User: The target is hypoxanthine phosphoribosyltransferase from Gemmatimonadota.

Target sequence: MTGDRAGHEIVYSEETISTRVRELGREVSDAYSEEDRLVVIGVLKGSFLFLADLVRAIAVPHEIDFLIASSYGDAMVSSGQVEFRCDPRTDVKGRAVLLVEDVIDSGMTMSKLVPRIESLGASRVDVISLLHKRVSAESLEPRWVGFDAPKSFLVGYGLDHAEAFRHLPYIASI

Starting minibinder: HHSASDEVEELEYLLETFQELYEEVEEALEEAERNGGDPEIIRYYRRALSAARLLIREARRLLRRARS

Folding the sequences together gives this model.
């Protein structure tokens, strides 16, 4: 793999991502049964490519749903609040739910999403994240992590900078 | 508590978002094909288009459910 052409440094190649996503899909398939009535919920927008590749690698029957969550507050303040812009519409009562994230750093979004989905009646809520940027030893841990990622700003494979780079087949730092 | 019209509007926004992602990937694929790009990269973009179609299809399914 030669260097990038746009001033990026490639961190995870397409082959590396593809291999890891297949492994994760197999691990998820081993963790659930048909009786769990699994619902796989993408936390959008950055997770969309990971979600699509992951669900194609999951062998157990499942439904796909989405939610959109964002930090609440203006640009001058990081509030730690999560605003839900599009909640899942699948009835999750009595079902296992797998939340699919692109990046988890402190786990603040996860700490709000898991209880919310539990309050809807899910029997089990697990989280899978493609990237984990560990910011403290006390960060919440997803059940599955694709890669332990550097703290730099990352683009590609669904991750964007100003709505650009999202379609690239690899993940790069800028 | 969401009303039925709020749910439809949220799903329509989601569908529009996925359609925009599809168009973005489609433009990238066309550019790669025009420039004689790496066949493996072109294959990846075709797979990404397929992923966007899956998401569009699922969003439409949810929207139909919300409207009924």
């Amino acid at each position: 793999m030669t260097g990038d052409r746009a001033g990026h440094e490639i961190v995870y190649s397409e082959e590396t991502i593809s291999t890891r996503v297949r492994e994760l899909g197999r691990e998820v398939s081993d963790a659930y049964s048909e009786e769990d009535r699994l619902v796989v919920i993408g936390v959008l927008k950055g997770s969309f490519l990971f979600l699509a590749d992951l669900v194609r690698a999951i062998a157990v029957p499942h439904e796909i749903d989405f939610l959109i969550a964002s930090s609440y507050g203006d640009a001058m303040v990081s509030s730690g609040q999560v605003e839900f812009r599009c909640d899942p519409r699948t009835d999750v009562k009595g079902r296992a739910v797998l939340l699919v994230e692109d990046v988890i750093d402190s786990g603040m979004t996860m700490s709000k999403l898991v209880p919310r989905i539990e309050s809807l009646g899910a029997s089990r809520v697990d989280v899978i994240s493609l990237l984990h940027k560990r910011v403290s030893a006390e960060s919440l841990e997803p059940r599955w992590v694709g890669f332990d990622a550097p703290k730099s700003f990352l683009v590609g494979y669904g991750l964007d900078h100003a709505e650009a780079f999202r379609h690239l087949p690899y993940i790069a730092s800028i | 508590h969401h009303s039925a019209s709020d749910e439809v509007e949220e799903l329509e926004y989601l569908l529009e978002t996925f359609q925009e992602l599809y168009e973005e990937v489609e433009e990238a694929l066309e550019e790669a094909e025009r420039n004689g790009g790496d066949p493996e990269i072109i294959r990846y973009y075709r797979r990404a288009l397929s992923a966007a179609r899956l998401l569009i299809r699922e969003a439409r399914r949810l929207l139909r459910r919300a409207r009924s």

All structures and binding effects here are computed, not measured.

The first design makes the change R65→W in the binder's second helix, where arginine grazes target R89. Does it weaken the hold?

Reply: No, the predicted hold is about the same. No reliable pose emerges to show what tryptophan touches, and the starting design stays.

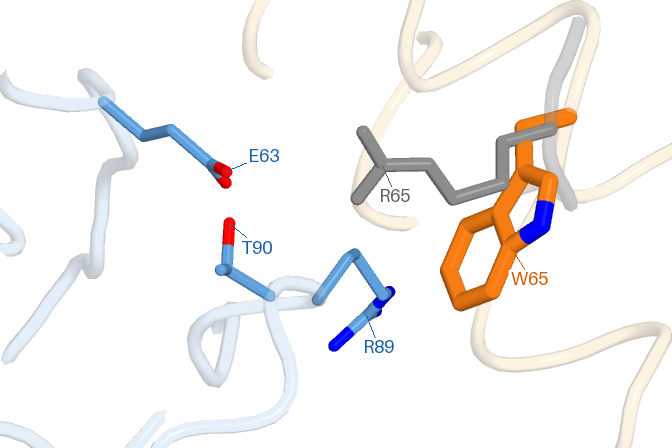
R65→W near target E63, R89 and T90, with the old side chain gray, the new orange and target residues blue. In every panel, a dashed line is a polar contact in that particular model; the text goes by what most predictions agree on, which may be fewer bonds.

User: In the first helix, binder E10 lies against target R85 and forms a salt bridge with R89. Does E10→Q gain binding?

Reply: No, predicted binding is neutral, so E10 stays. Glutamine contacts target R85 and C86 and hydrogen-bonds to their backbones, perhaps offsetting the lost bridge.

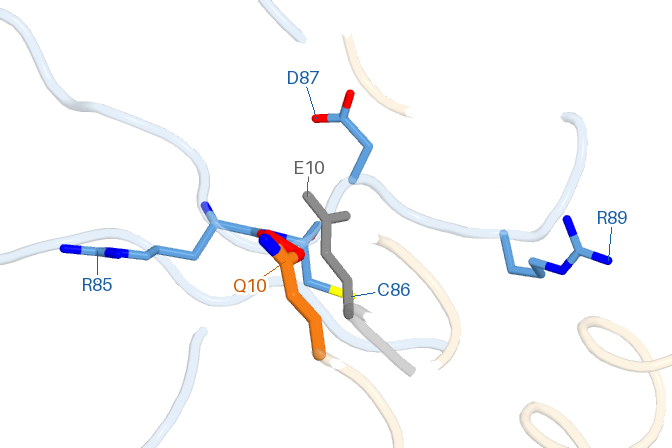
E10→Q near target R85, C86, D87 and R89.

User: Binder E7 also pairs with target R89. Is E7→L likely to make the binder stickier?

Reply: No, stickiness is predicted to be much the same, so E7 stays. The pose is too uncertain to explain why.

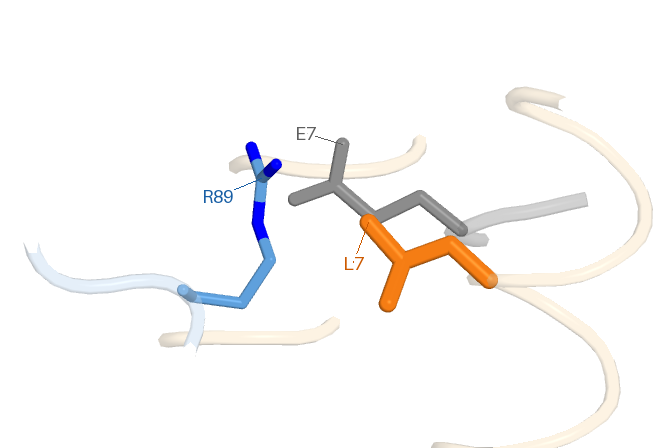
E7→L beside target R89.

User: Binder E58, in the second helix, rests on target I64 and F66. Could E58→K cost some grip?

Reply: No, the modelled grip is about as before, and E58 stays. Lysine retains only target F66, and binder S50 loses a backbone hydrogen bond to target R56. Negative charge seems inessential here.

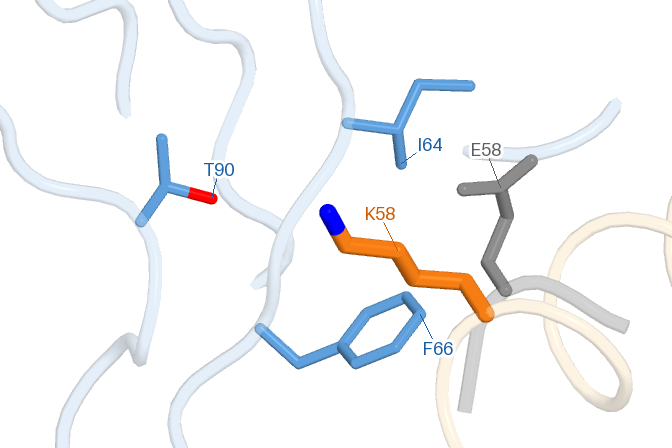
E58→K near target I64, F66 and T90.

User: Back at binder R65, which brushes target R89, does R65→H reduce the hold?

Reply: No, the computed hold hardly moves, so R65 stays. Histidine makes no lasting contact, suggesting this position contributes little.

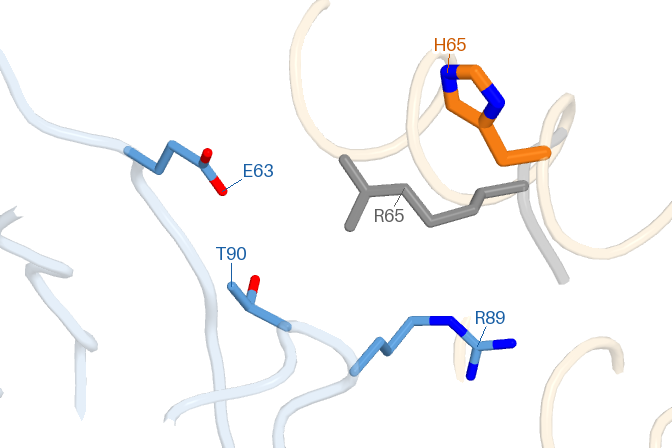
R65→H near target E63, R89 and T90.

User: Binder A4, early in the first helix, has no stable target contact. Should A4→K count as a gain in binding?

Reply: Yes, the predicted gain is large, making this the best design so far. Lysine has no stable contact either, but binder H2 now touches target C86 and hydrogen-bonds to its backbone, while binder E10 settles against target R89. The effect may be indirect; the contacts don't reveal how.

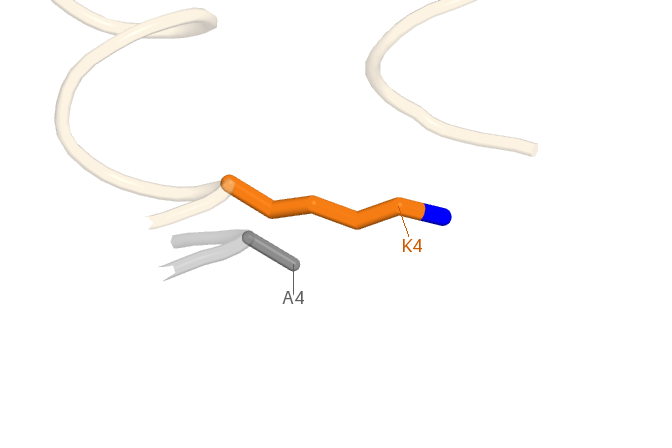
A4→K, with no target residue close enough to draw.

User: With K4 carried forward, is Y45→S likely to add stickiness? This second-helix tyrosine leans on target H167 and P169.

Reply: No, the design is predicted to be less sticky, so Y45 stays. Serine only skims target H167, probably being too small to replace the ring. Binder H2 also loses contacts.

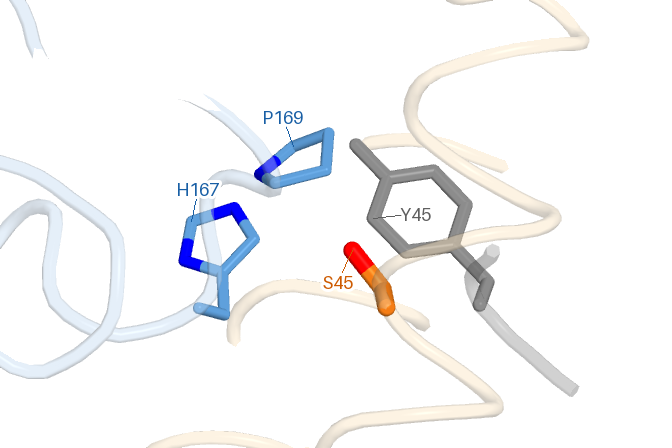
Y45→S near target H167 and P169.

User: Next door, binder Y44 touches target E14, Y157, L168 and P169, hydrogen-bonding to the L168 backbone. Could Y44→F cost some grip?

Reply: No, the modelled grip tightens, and F44 is kept. Phenylalanine gives up the hydrogen bond and target E14 but adds L49 and H167. Without the hydroxyl, the ring may sit better on this largely nonpolar patch.

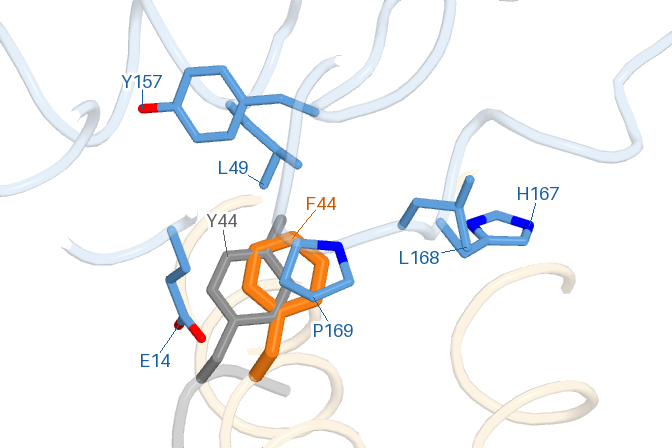
Y44→F among target E14, L49, Y157, H167, L168 and P169.

User: In the second helix, binder E58 meets target I64 and F66, and binder L62 meets target D65 and F66. Do E58→I and L62→W together reduce the hold?

Reply: Yes, the predicted hold falls sharply, and neither is kept. Isoleucine retains only target F66, tryptophan adds target R89, and the binder shifts. Extra bulk may displace it, though this pair cannot assign blame.

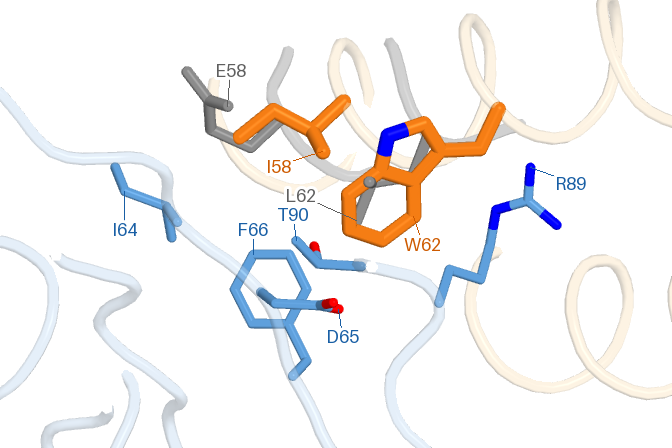
E58→I and L62→W near target I64, D65, F66 and R89.

User: Binder L54, midway along that helix, currently touches target R56. Is L54→F a gain-of-binding change?

Reply: Yes, computed binding improves, and F54 joins the best design so far. The ring reaches target A52, V55 and I64 as well as R56, probably covering nonpolar surface more fully than leucine.

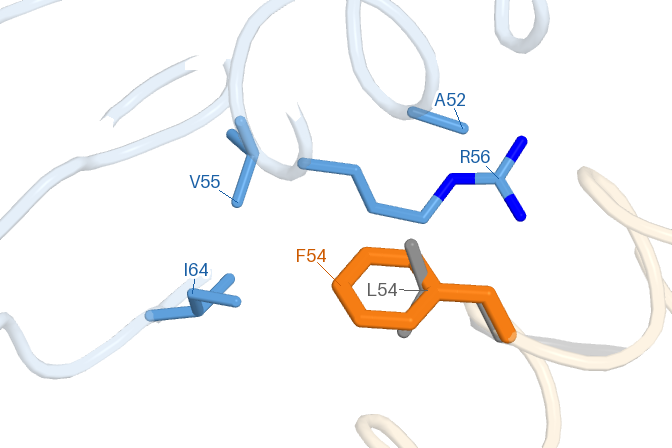
L54→F among target A52, V55, R56 and I64.

User: Is L62→W alone, replacing the leucine against target D65 and F66, likely to make the binder stickier?

Reply: No, it is predicted to be far less sticky, so L62 stays. There is no dependable pose, but tryptophan is harmful even without E58→I, possibly through poor fit.

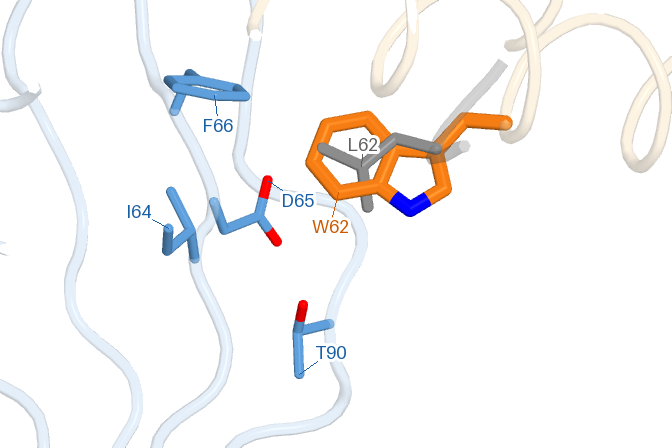
L62→W near target I64, D65, F66 and T90.

User: Could L62→I, at the same contact with target D65 and F66, cost some grip?

Reply: Yes, the modelled grip loosens greatly, and L62 again stays. The pose is uncertain here too. Isoleucine matches leucine's size but branches nearer the backbone, so the two replacements suggest that leucine's particular shape matters.

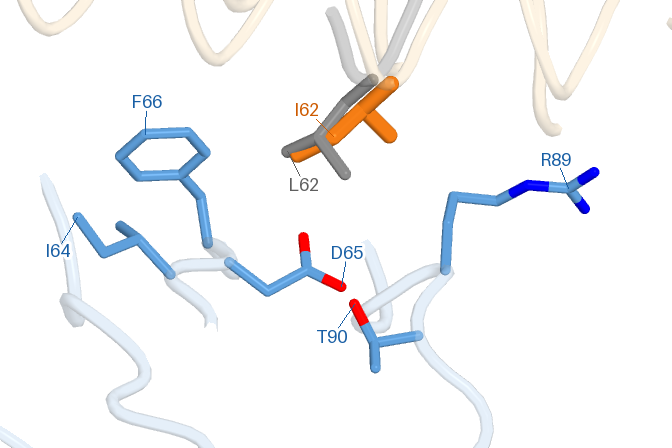
L62→I near target I64, D65, F66 and R89.

User: In the first helix, binder L14 sits against target L44, F66 and I68. Does L14→I reduce the hold?

Reply: No, the predicted hold becomes firmer, and I14 is kept. It touches the same residues, while binder A52 gains target F48 and binder E10 loses a hydrogen bond to target I68. These contacts offer no clear explanation.

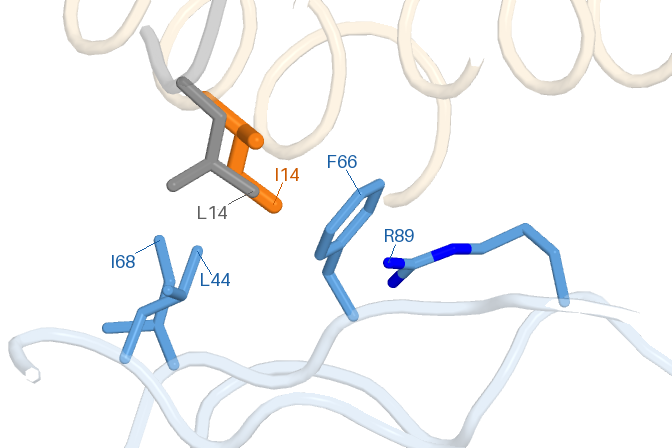
L14→I near target L44, F66, I68 and R89.

User: Binder R61, in the second helix, hydrogen-bonds to the backbone of target I64. Does R61→F gain binding?

Reply: No, computed binding is about neutral, so R61 stays. Phenylalanine finds no steady partner, suggesting the hydrogen bond adds little.

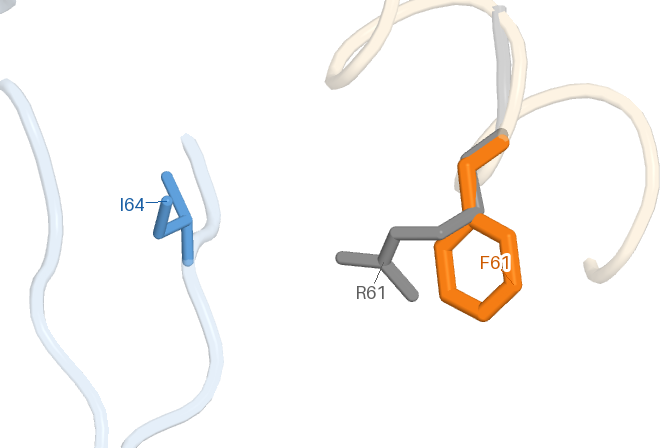
R61→F beside target I64.

User: In the first helix, binder L21 contacts target F48 and R166, while binder V25 grazes target F48 and H167. Are L21→N and V25→Y together likely to add stickiness?

Reply: Yes, the design is predicted to be stickier, and both carry forward. Asparagine retains target F48, while tyrosine lies against it and hydrogen-bonds to the backbone of target R166. The ring's longer reach may help, but neither change is isolated.

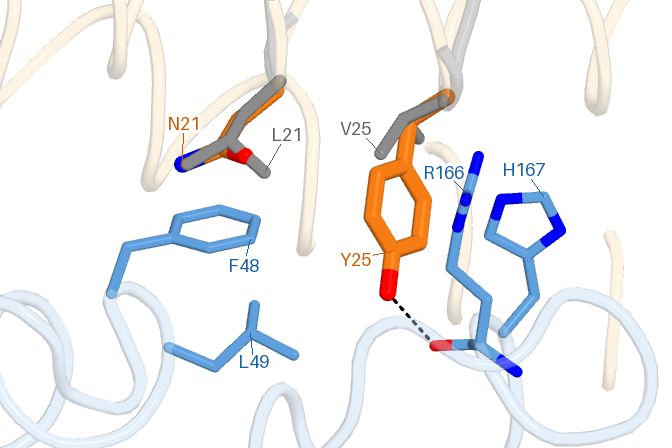
L21→N and V25→Y near target F48, L49, R166 and H167.

User: Binder E24 forms a salt bridge with target R166, and binder Y25 engages target F48 and R166. Could E24→R with Y25→E cost some grip?

Reply: Yes, the modelled grip loosens, and neither is kept. Glutamate forms a new bridge to target R166, but arginine brings like charge close to it, and binder positions 25, 51 and 52 lose target F48. Repulsion and lost packing could both contribute.

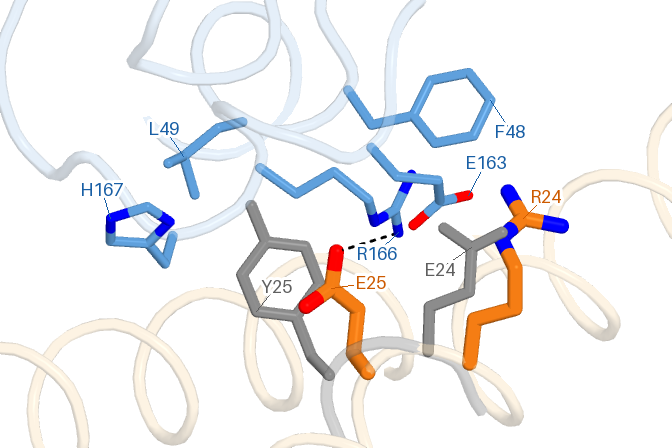
E24→R and Y25→E near target F48, E163, R166 and H167.

User: Which design is best overall?

Reply: The one carrying A4→K, L14→I, L21→N, V25→Y, Y44→F and L54→F, which is predicted to bind far better than the start.

Its sequence: HHSKSDEVEELEYILETFQENYEEYEEALEEAERNGGDPEIIRFYRRALSAARFLIREARRLLRRARS

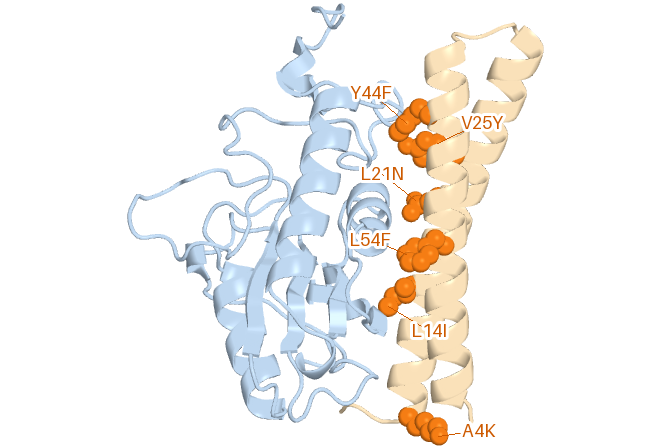
The final complex, with the target pale blue, the binder pale orange and changed side chains as orange spheres.

User: What does this target want from a binder?

Reply: The predictions favor well-fitted nonpolar side chains: binder I14, F18, L55 and L62 around target F66, and binder F54 across target A52, V55 and I64. They also favor aromatic rings at binder positions 44 and 45 near target H167, with phenylalanine preferred at 44, and the binder pair N21 and Y25 against target F48.

Around this core, binder E10, E24 and R47 meet opposite charges on target R89, R166, and E14 with D53, respectively, though no single bridge is shown to be essential. Lysine is strongly favored at binder position 4 despite lacking steady contact.

The predictions argue against replacing binder L62 with tryptophan or isoleucine, shrinking Y45 to serine, or combining E24→R with Y25→E.